# Side-chain swaps in a nanobody against a DUF6984 family protein

The target is a DUF6984 family protein from Flavobacteriaceae.

Target sequence: MEAKRDLKIEEYQLLENMLKELKEYDFNLNELKVVDMLDGGMGSLYIVNALKTREERKMNKAIIEKQFYDVDDVPISVSINIDTDGNLFELDIWRVDFNPIINFPKYP

Starting nanobody, numbered sequentially along the chain: EVQLQESGGGLVQAGGSLRLSCAASGRTDSIARYGWFRQAPGKEREFVAEIRVNTGSTYYADSVKGRFTISRDNAKNTVYLQMNSLKPEDTAVYYCAAGEKYGIGAVYWGQGTQVTVSS

Predicted complex (target, then binder):
């Protein structure tokens, strides 16, 4: 598990733009801390919670999932997942052929 | 520490069907995606199909869309590839793959099962 850090600008923009599509969006993205996931170079992020450790949290569901394309036209799946308390849990990024992403997905 | 065992390969005439199975065992709780890949002699391994565990979303290579269907039986930890309208070009060793979300981000591979489509 990598050290926690602030969102990079492209990560913030991806999260913000995807969440804006939700009718019930009310998450505060300011001052979020994230951890790079060791998922084979996919770029996924764990989203830190002030009240619970990762081990205390359980994934509930993806609240939005979208398909993007890497520079070589391979699809990249991106979802935003919440935990069982309804808090942001993960930005889940997966290039469908199991290879590392080439470029971080950008919301069109 | 995840083991994958493919089965269901064989010889089939063009236009026929086969169903491949991939049984997953071990610590499968961290697996986020299962996929099928194939490798024909003298070619690089290519993506065929993928299924996402938590949403059931599926993805297919263009060359198999409409002919192949990936599915998963959650209770059995088994992934299937239904292959219809088989063509000689589909001849390859088919591999099951499992992608971990946590830990070291490992990808696990089965040993492969041969599919041969005769003209």
């Amino acid at each position: 598990m990598e050290a926690k850090r602030d969102l990079k600008i492209e990560e913030y923009q991806l999260l913000e733009n995807m969440l804006k599509e939700l009718k019930e969006y009310d998450f505060n993205l300011n001052e979020l801390k994230v951890v790079d996931m060791l998922d084979g170079g996919m770029g996924s992020l764990y989203i830190v919670n002030a009240l619970k450790t990762r081990e205390e949290r359980k994934m509930n569901k993806a609240i939005i999932e979208k398909q993007f394309y890497d520079v070589d036209d391979v699809p990249i799946s991106v979802s935003i997942n919440i935990d069982t308390d309804g808090n942001l849990f993960e930005l889940d990024i997966w290039r469908v052929d199991f290879n590392p992403i080439i470029n971080f997905p950008k919301y069109p | 520490e995840v083991q994958l065992q493919e089965s269901g390969g064989g010889l089939v005439q063009a236009g026929g069907s086969l169903r491949l199975s991939c049984a997953a065992s071990g610590r499968t709780d961290s697996i986020a995606r299962y996929g099928w890949f194939r490798q024909a002699p003298g070619k690089e391994r290519e993506f065929v199909a993928e299924i996402r565990v938590n949403t059931g979303s599926t993805y297919y290579a263009d060359s198999v869309k409409g002919r192949f269907t990936i599915s998963r039986d959650n209770a059995k930890n088994t992934v299937y590839l239904q292959m219809n309208s088989l063509k000689p070009e589909d001849t390859a060793v088919y591999y099951c793959a499992a992608g971990e979300k946590y830990g070291i981000g490992a990808v696990y591979w089965g040993q492969g099962t041969q599919v041969t489509v005769s003209s």

All structures and changes in binding described here were computational predictions, and none was checked by experiment.

## I31V

The nanobody's I31, in CDR1, had no stable contact with the target. Shortening it to valine left predicted binding about the same, so the starting design remained the baseline. V31 also stayed clear of the target, which probably explains the indifference, although binder Y102 gained a hydrogen bond to target R54.

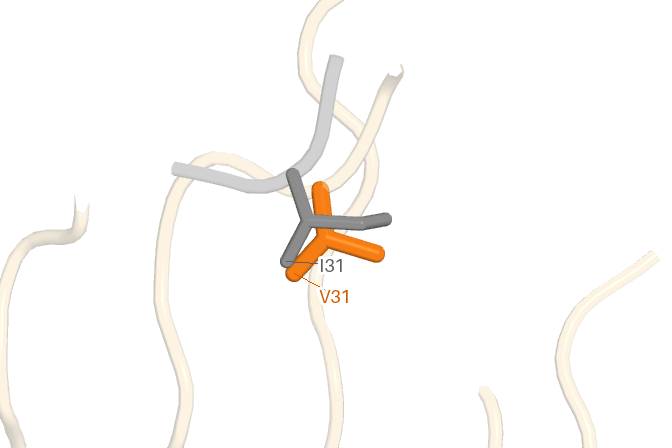
Close-up of I31V, with the old side chain in gray and the new one in orange; target residues are blue in these close-ups, but none is near enough to appear here. The close-ups each come from a single predicted structure, whose polar contacts are dashed; the discussion ignores those that don't recur across predictions.

## R33W/N54W

In CDR1, R33 formed a salt bridge with target D92 and lay against target W94 and F98. In CDR2, N54 rested on target M59.

The double tryptophan mutant was predicted to bind much more weakly and was discarded. It could not be placed reliably on the target, so its contacts were unknown. Tryptophan cannot supply the charge that paired with D92, and either bulky ring may have been hard to accommodate.

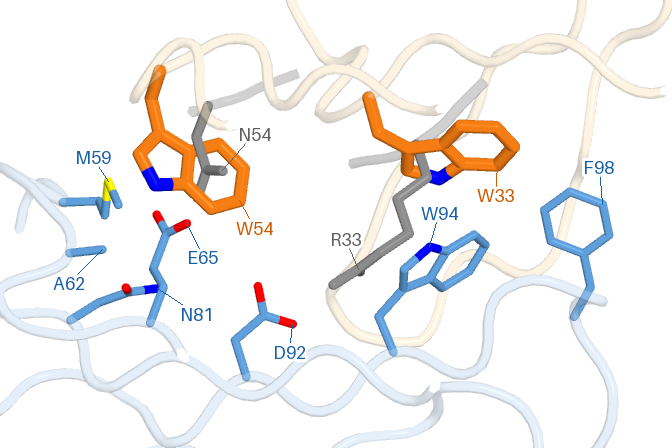
Close-up of R33W/N54W with target M59, E65, D92, W94 and F98.

## Y59R/G105N

Y59, in CDR2, hydrogen-bonded to target E65 and S77 and leaned on target Q67, S77 and V96. The backbone of G105, in CDR3, hydrogen-bonded to that of target L38.

Predicted binding was weaker, and the baseline stood. No dependable binding position emerged. Arginine may have been a poor substitute for a flat ring with a hydroxyl tip, or asparagine may have disfavored a backbone shape open to glycine.

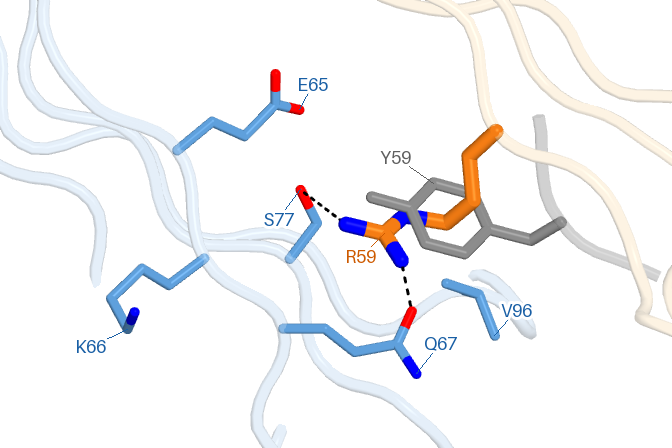
Close-up of Y59R with target E65, Q67, S77 and V96.

## N54G/Y102F

N54 touched target M59, while Y102, in CDR3, sat against target M37 and R54 and hydrogen-bonded to target E90.

This mutant was predicted to bind more weakly and was set aside. Its placement was too uncertain for contacts to be read. One swap removed a side chain and the other a hydroxyl able to bond with E90, and either loss could have mattered.

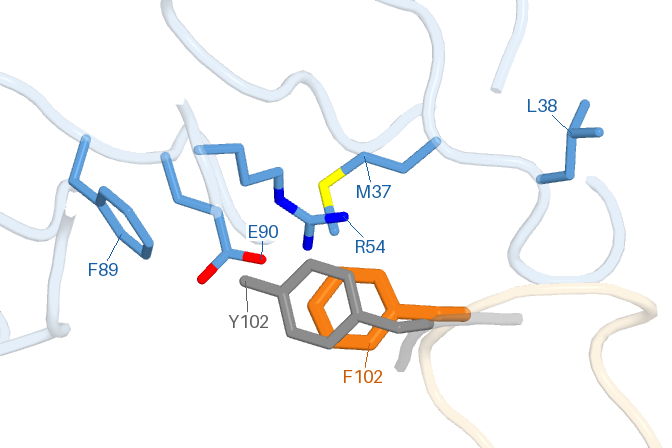
Close-up of Y102F with target M37, R54 and E90.

## Y59D/Y102W

Both tyrosines combined close packing with hydrogen bonding, Y59 around target E65, Q67, S77 and V96, and Y102 around target M37, R54 and E90.

Replacing them together weakened predicted binding, so neither swap was kept. The modelled complex was unreliable. Aspartate would have brought a negative charge toward the acidic E65, and tryptophan would have changed both ring size and the position of the hydrogen-bond donor.

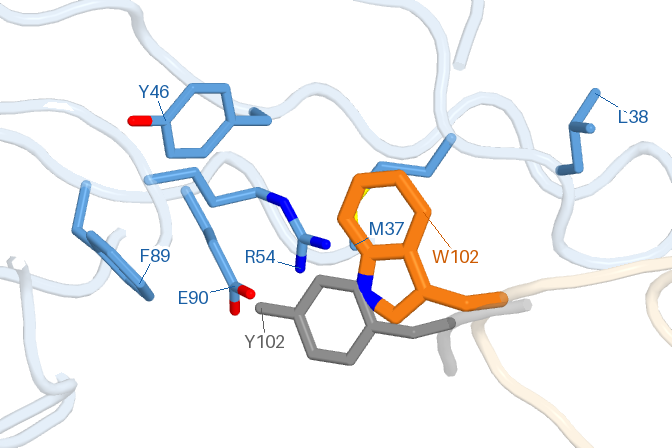
Close-up of Y102W with target M37, Y46, R54 and E90.

## A32S/R52K/I104D

A32, in CDR1, had no lasting contact, and I104, in CDR3, only grazed target L38. R52, in CDR2, lay along target E65, formed salt bridges with it and target D92, and hydrogen-bonded to target S77 and S79.

The mutant was predicted to bind more tightly and became the baseline. K52 retained the salt bridges and the S79 bond, S32 brushed target W94, and D104 stayed at the edge of L38. A slimmer side chain at 52 may have fitted more easily, but the contacts did not clearly explain the gain or single out a swap.

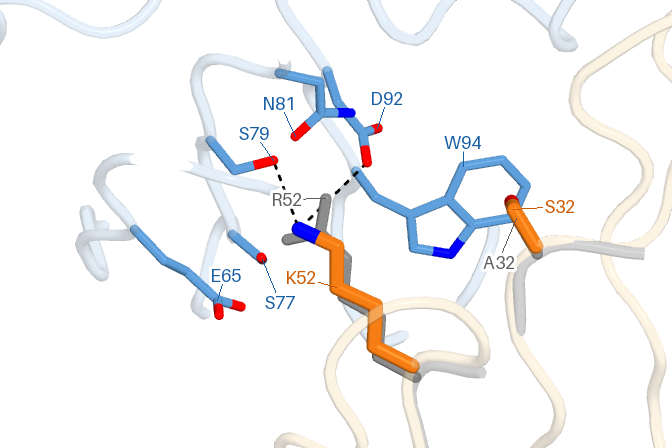
Close-up of A32S and R52K with target E65, S77, S79, D92 and W94.

## G35D/K101T

G35, in CDR1, lightly touched target F98. K101, in CDR3, ran along target M37, formed salt bridges with target D39 and D92, and hydrogen-bonded to target S44.

Much weaker binding was predicted, and the mutant was dropped. It had no trustworthy placement. Both swaps made the binder more negative opposite an acidic surface, and aspartate may also have been unwelcome beside the nonpolar F98 ring.

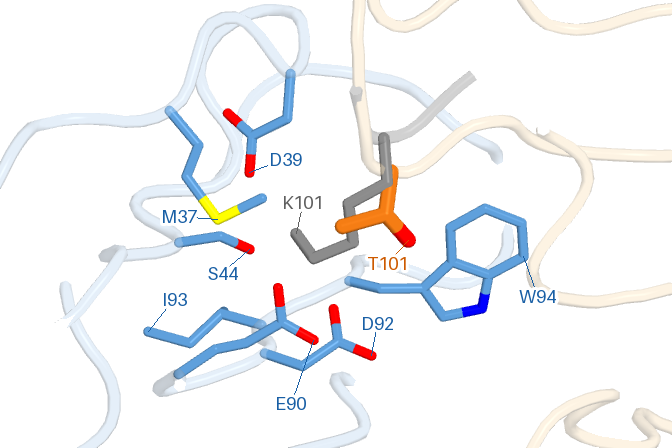
Close-up of K101T with target M37, D39, S44, E90 and D92.

## R33L/E50L/Y59M

R33 paired with target D92 and lay against target W94 and F98. E50, in CDR2, contacted target V96 and F98, and Y59 held its hydrogen bonds to target E65 and S77.

With all three made nonpolar, the nanobody was predicted to bind more weakly, and the baseline was retained. L33 and M59 kept their predecessors' packing but lost the salt bridge and hydrogen bonds. L50 touched only V96, which binder F37 now also reached. Nonpolar contact alone apparently did not make up for the missing polar interactions.

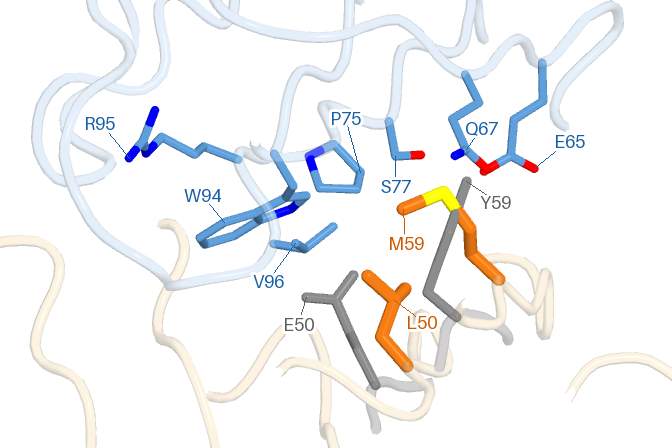
Close-up of E50L and Y59M with target E65, Q67, S77, W94 and V96.

## K52N

K52 formed salt bridges with target E65 and D92 and a hydrogen bond with target S79.

The asparagine mutant was predicted to bind more tightly and took over as the baseline. N52 only skimmed E65 and D92, and binder Y59 lost its hydrogen bond to target S77. These contacts did not explain the improvement, but this isolated swap suggested that a positive charge at 52 was dispensable.

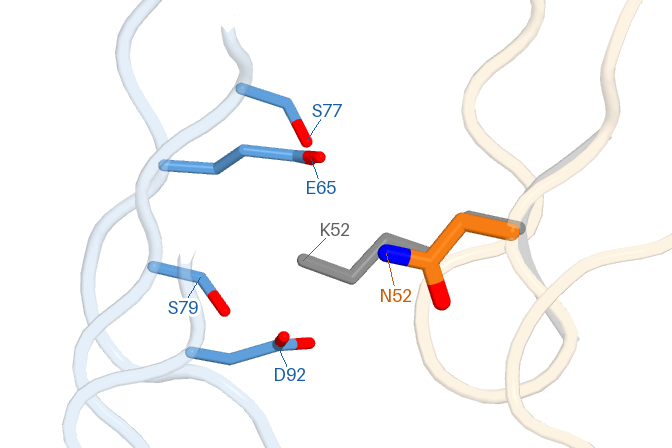
Close-up of K52N with target E65, S77, S79 and D92.

## E100R/K101P

In CDR3, E100 made glancing contact with target L38, D39 and W94. In this baseline, K101 simply rested on target M37.

The pair lowered predicted affinity and was not carried forward. R100 remained peripheral, while P101 kept the M37 contact and gained a backbone hydrogen bond to L38. Binder Y59 reached target P75, but binder R33 lost a hydrogen bond to target S77, and binder E50 lost its bond to W94 and its contact with target F98. The changed loop may have shifted the nanobody at the expense of these interactions.

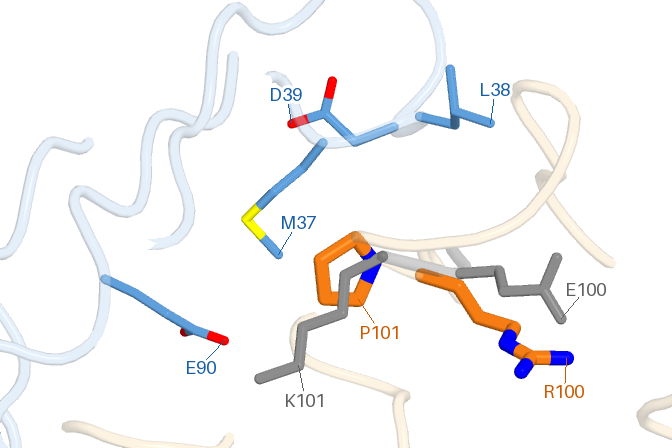
Close-up of E100R/K101P with target M37, L38, D39 and E90.

## Y59S/K101W

Y59 covered target Q67, S77 and V96, and K101 lay on target M37.

This mutant was predicted to bind far more weakly and was rejected. How it would sit on the target was unresolved. Serine was probably too short to replace the ring's packing, while tryptophan put uncharged bulk near target D39 and E90.

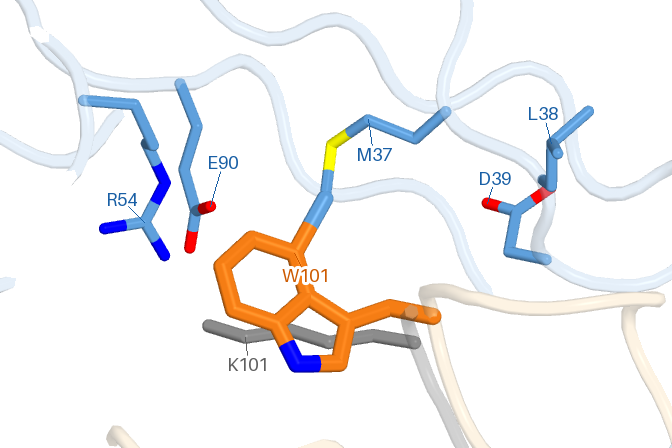
Close-up of K101W with target M37, D39, R54 and E90.

## G99A/E100D

G99, in CDR3, came just within reach of target W94 and F98, and E100 brushed target L38, D39 and W94.

Tighter binding was predicted, making this the next baseline. A99 nestled against both aromatic rings, and D100 had no stable contact. Binder Y102 added packing against target E90, although the hydrogen bonds from binder R33 to target S77 and from binder G105 to L38 disappeared. The alanine methyl plausibly filled a small gap, but its effect was not separated from that of E100D.

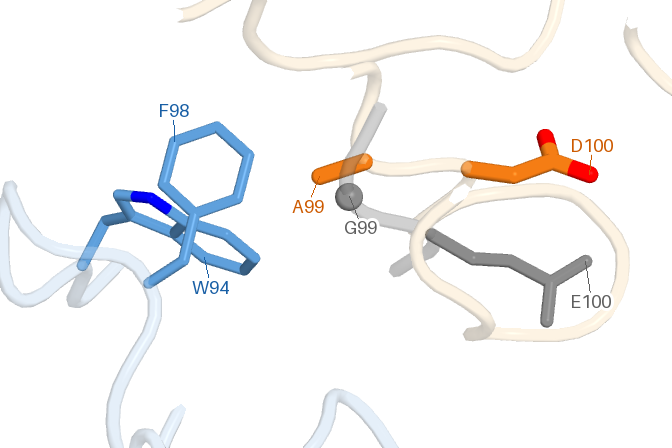
Close-up of G99A/E100D with target W94 and F98.

## S57L/A97I

S57, in CDR2, hydrogen-bonded to target E65, and A97, in CDR3, sat against target F98.

Enlarging both made predicted binding much weaker, so the baseline was unchanged. L57 pressed on E65 without a hydrogen bond, and I97 still touched F98. A nonpolar group against a carboxylate was probably costly, and isoleucine may have crowded a space suited to alanine.

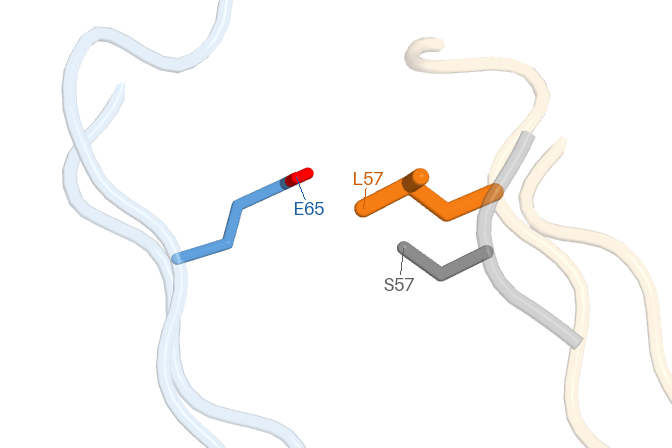
Close-up of S57L with target E65.

## R33A/A99V/Y102F

R33 and A99 both contacted target W94 and F98, with R33 also pairing with target D92. Y102 lay against target M37 and E90 and hydrogen-bonded to the latter.

The triple mutant was predicted to bind much more weakly and went no further. No binding arrangement could be assigned with confidence. The missing charge, the missing hydroxyl or crowding by valine could each have contributed.

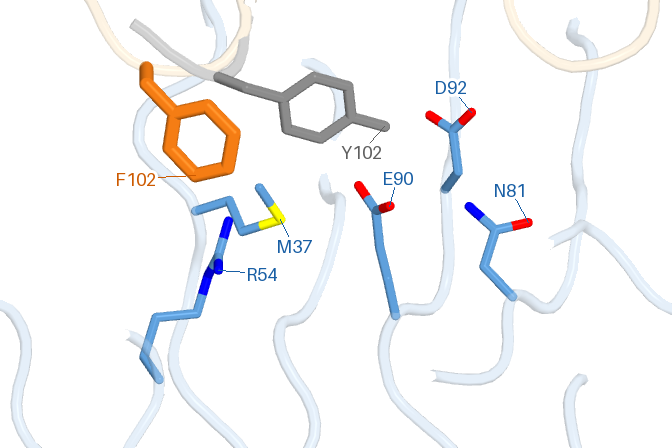
Close-up of Y102F, laid onto the earlier design's pose, with target M37, R54, E90 and D92.

## N54S/T55S/A99G

N54 touched target M59, its CDR2 neighbor T55 both leaned on and hydrogen-bonded to target E65, and A99 met target W94 and F98.

Trimming all three gave weaker predicted binding, and the baseline stayed. Each smaller residue made only faint contact with the same partners, and binder K101 lost a salt bridge to target E90. The result fitted a useful role for the methyl at 99, without isolating it.

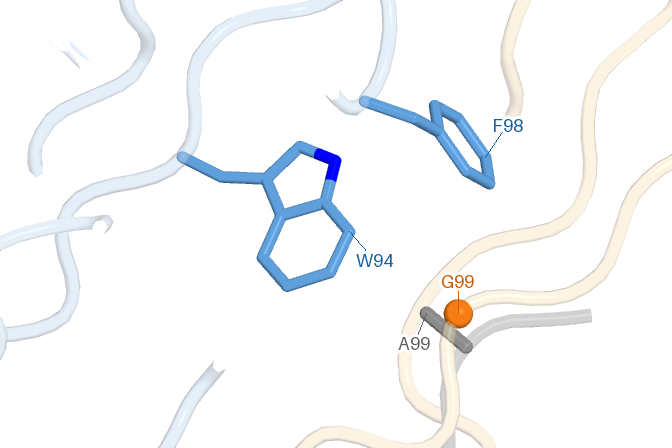
Close-up of A99G with target W94 and F98.

## N52K/T58R

N52 lay at the fringe of target E65, S77 and D92, while T58, also in CDR2, had no stable contact.

The mutant was predicted to bind more tightly, and both swaps were kept. K52 restored the salt bridges to E65 and D92 and the hydrogen bond to target S79, whereas R58 made no lasting contact. Target M59 now touched binder Y102 instead of binder N54. Because removing this lysine had earlier improved the prediction, the gain could not be credited to it alone. Its value may have depended on the intervening CDR3 swaps, or R58 may have helped indirectly.

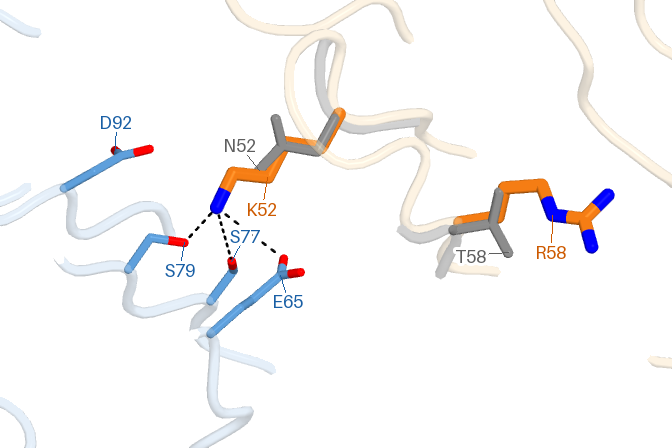
Close-up of N52K/T58R with target E65, S77, S79 and D92.

## The best design

This last mutant was the best overall. It carried A32S/R52K/T58R/G99A/E100D/I104D, had a confidently modelled interface, and was predicted to bind much more tightly than the starting nanobody.

Final sequence: EVQLQESGGGLVQAGGSLRLSCAASGRTDSISRYGWFRQAPGKEREFVAEIKVNTGSRYYADSVKGRFTISRDNAKNTVYLQMNSLKPEDTAVYYCAAADKYGDGAVYWGQGTQVTVSS

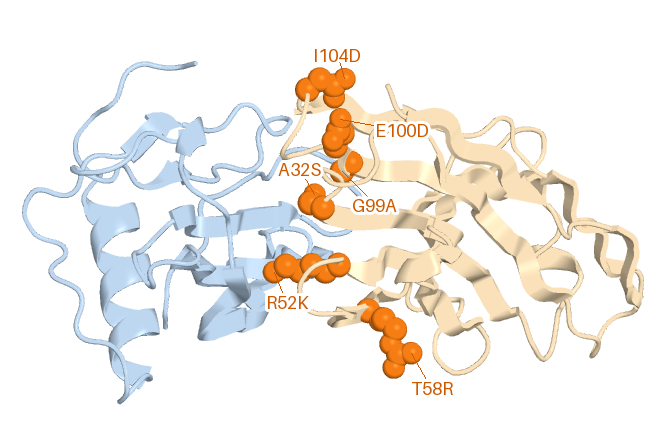
The whole final complex, with the target in pale blue, the binder in pale orange and the side chains that differ from the start as orange spheres.

## What this target wants from a binder

The predictions favored a close fit over target W94, V96 and F98. Binder R33, F37, F47, E50, A97, A99 and V107 covered this patch. Alanine appeared to suit 97 and 99, since mutants with larger residues there, or a return to glycine at 99, fared worse.

Around the patch, the predictions favored positive charges and hydrogen-bond donors facing the target's acidic residues. Binder R33 paired with target D92, and binder K101 with target D39, E90 and D92. The hydroxyls of binder T55, S57 and Y59 served target E65, and that of binder Y102 served target E90, with both tyrosine rings also providing packing. Position 52 was more flexible, with lysine or asparagine preferred in different backgrounds.

Most swaps were tested in combination, so these preferences remain inferences. The predictions argued against replacing R33, K101 or either tyrosine, trading polar contacts for purely nonpolar ones, and adding bulk or negative charge where the binder already fitted closely.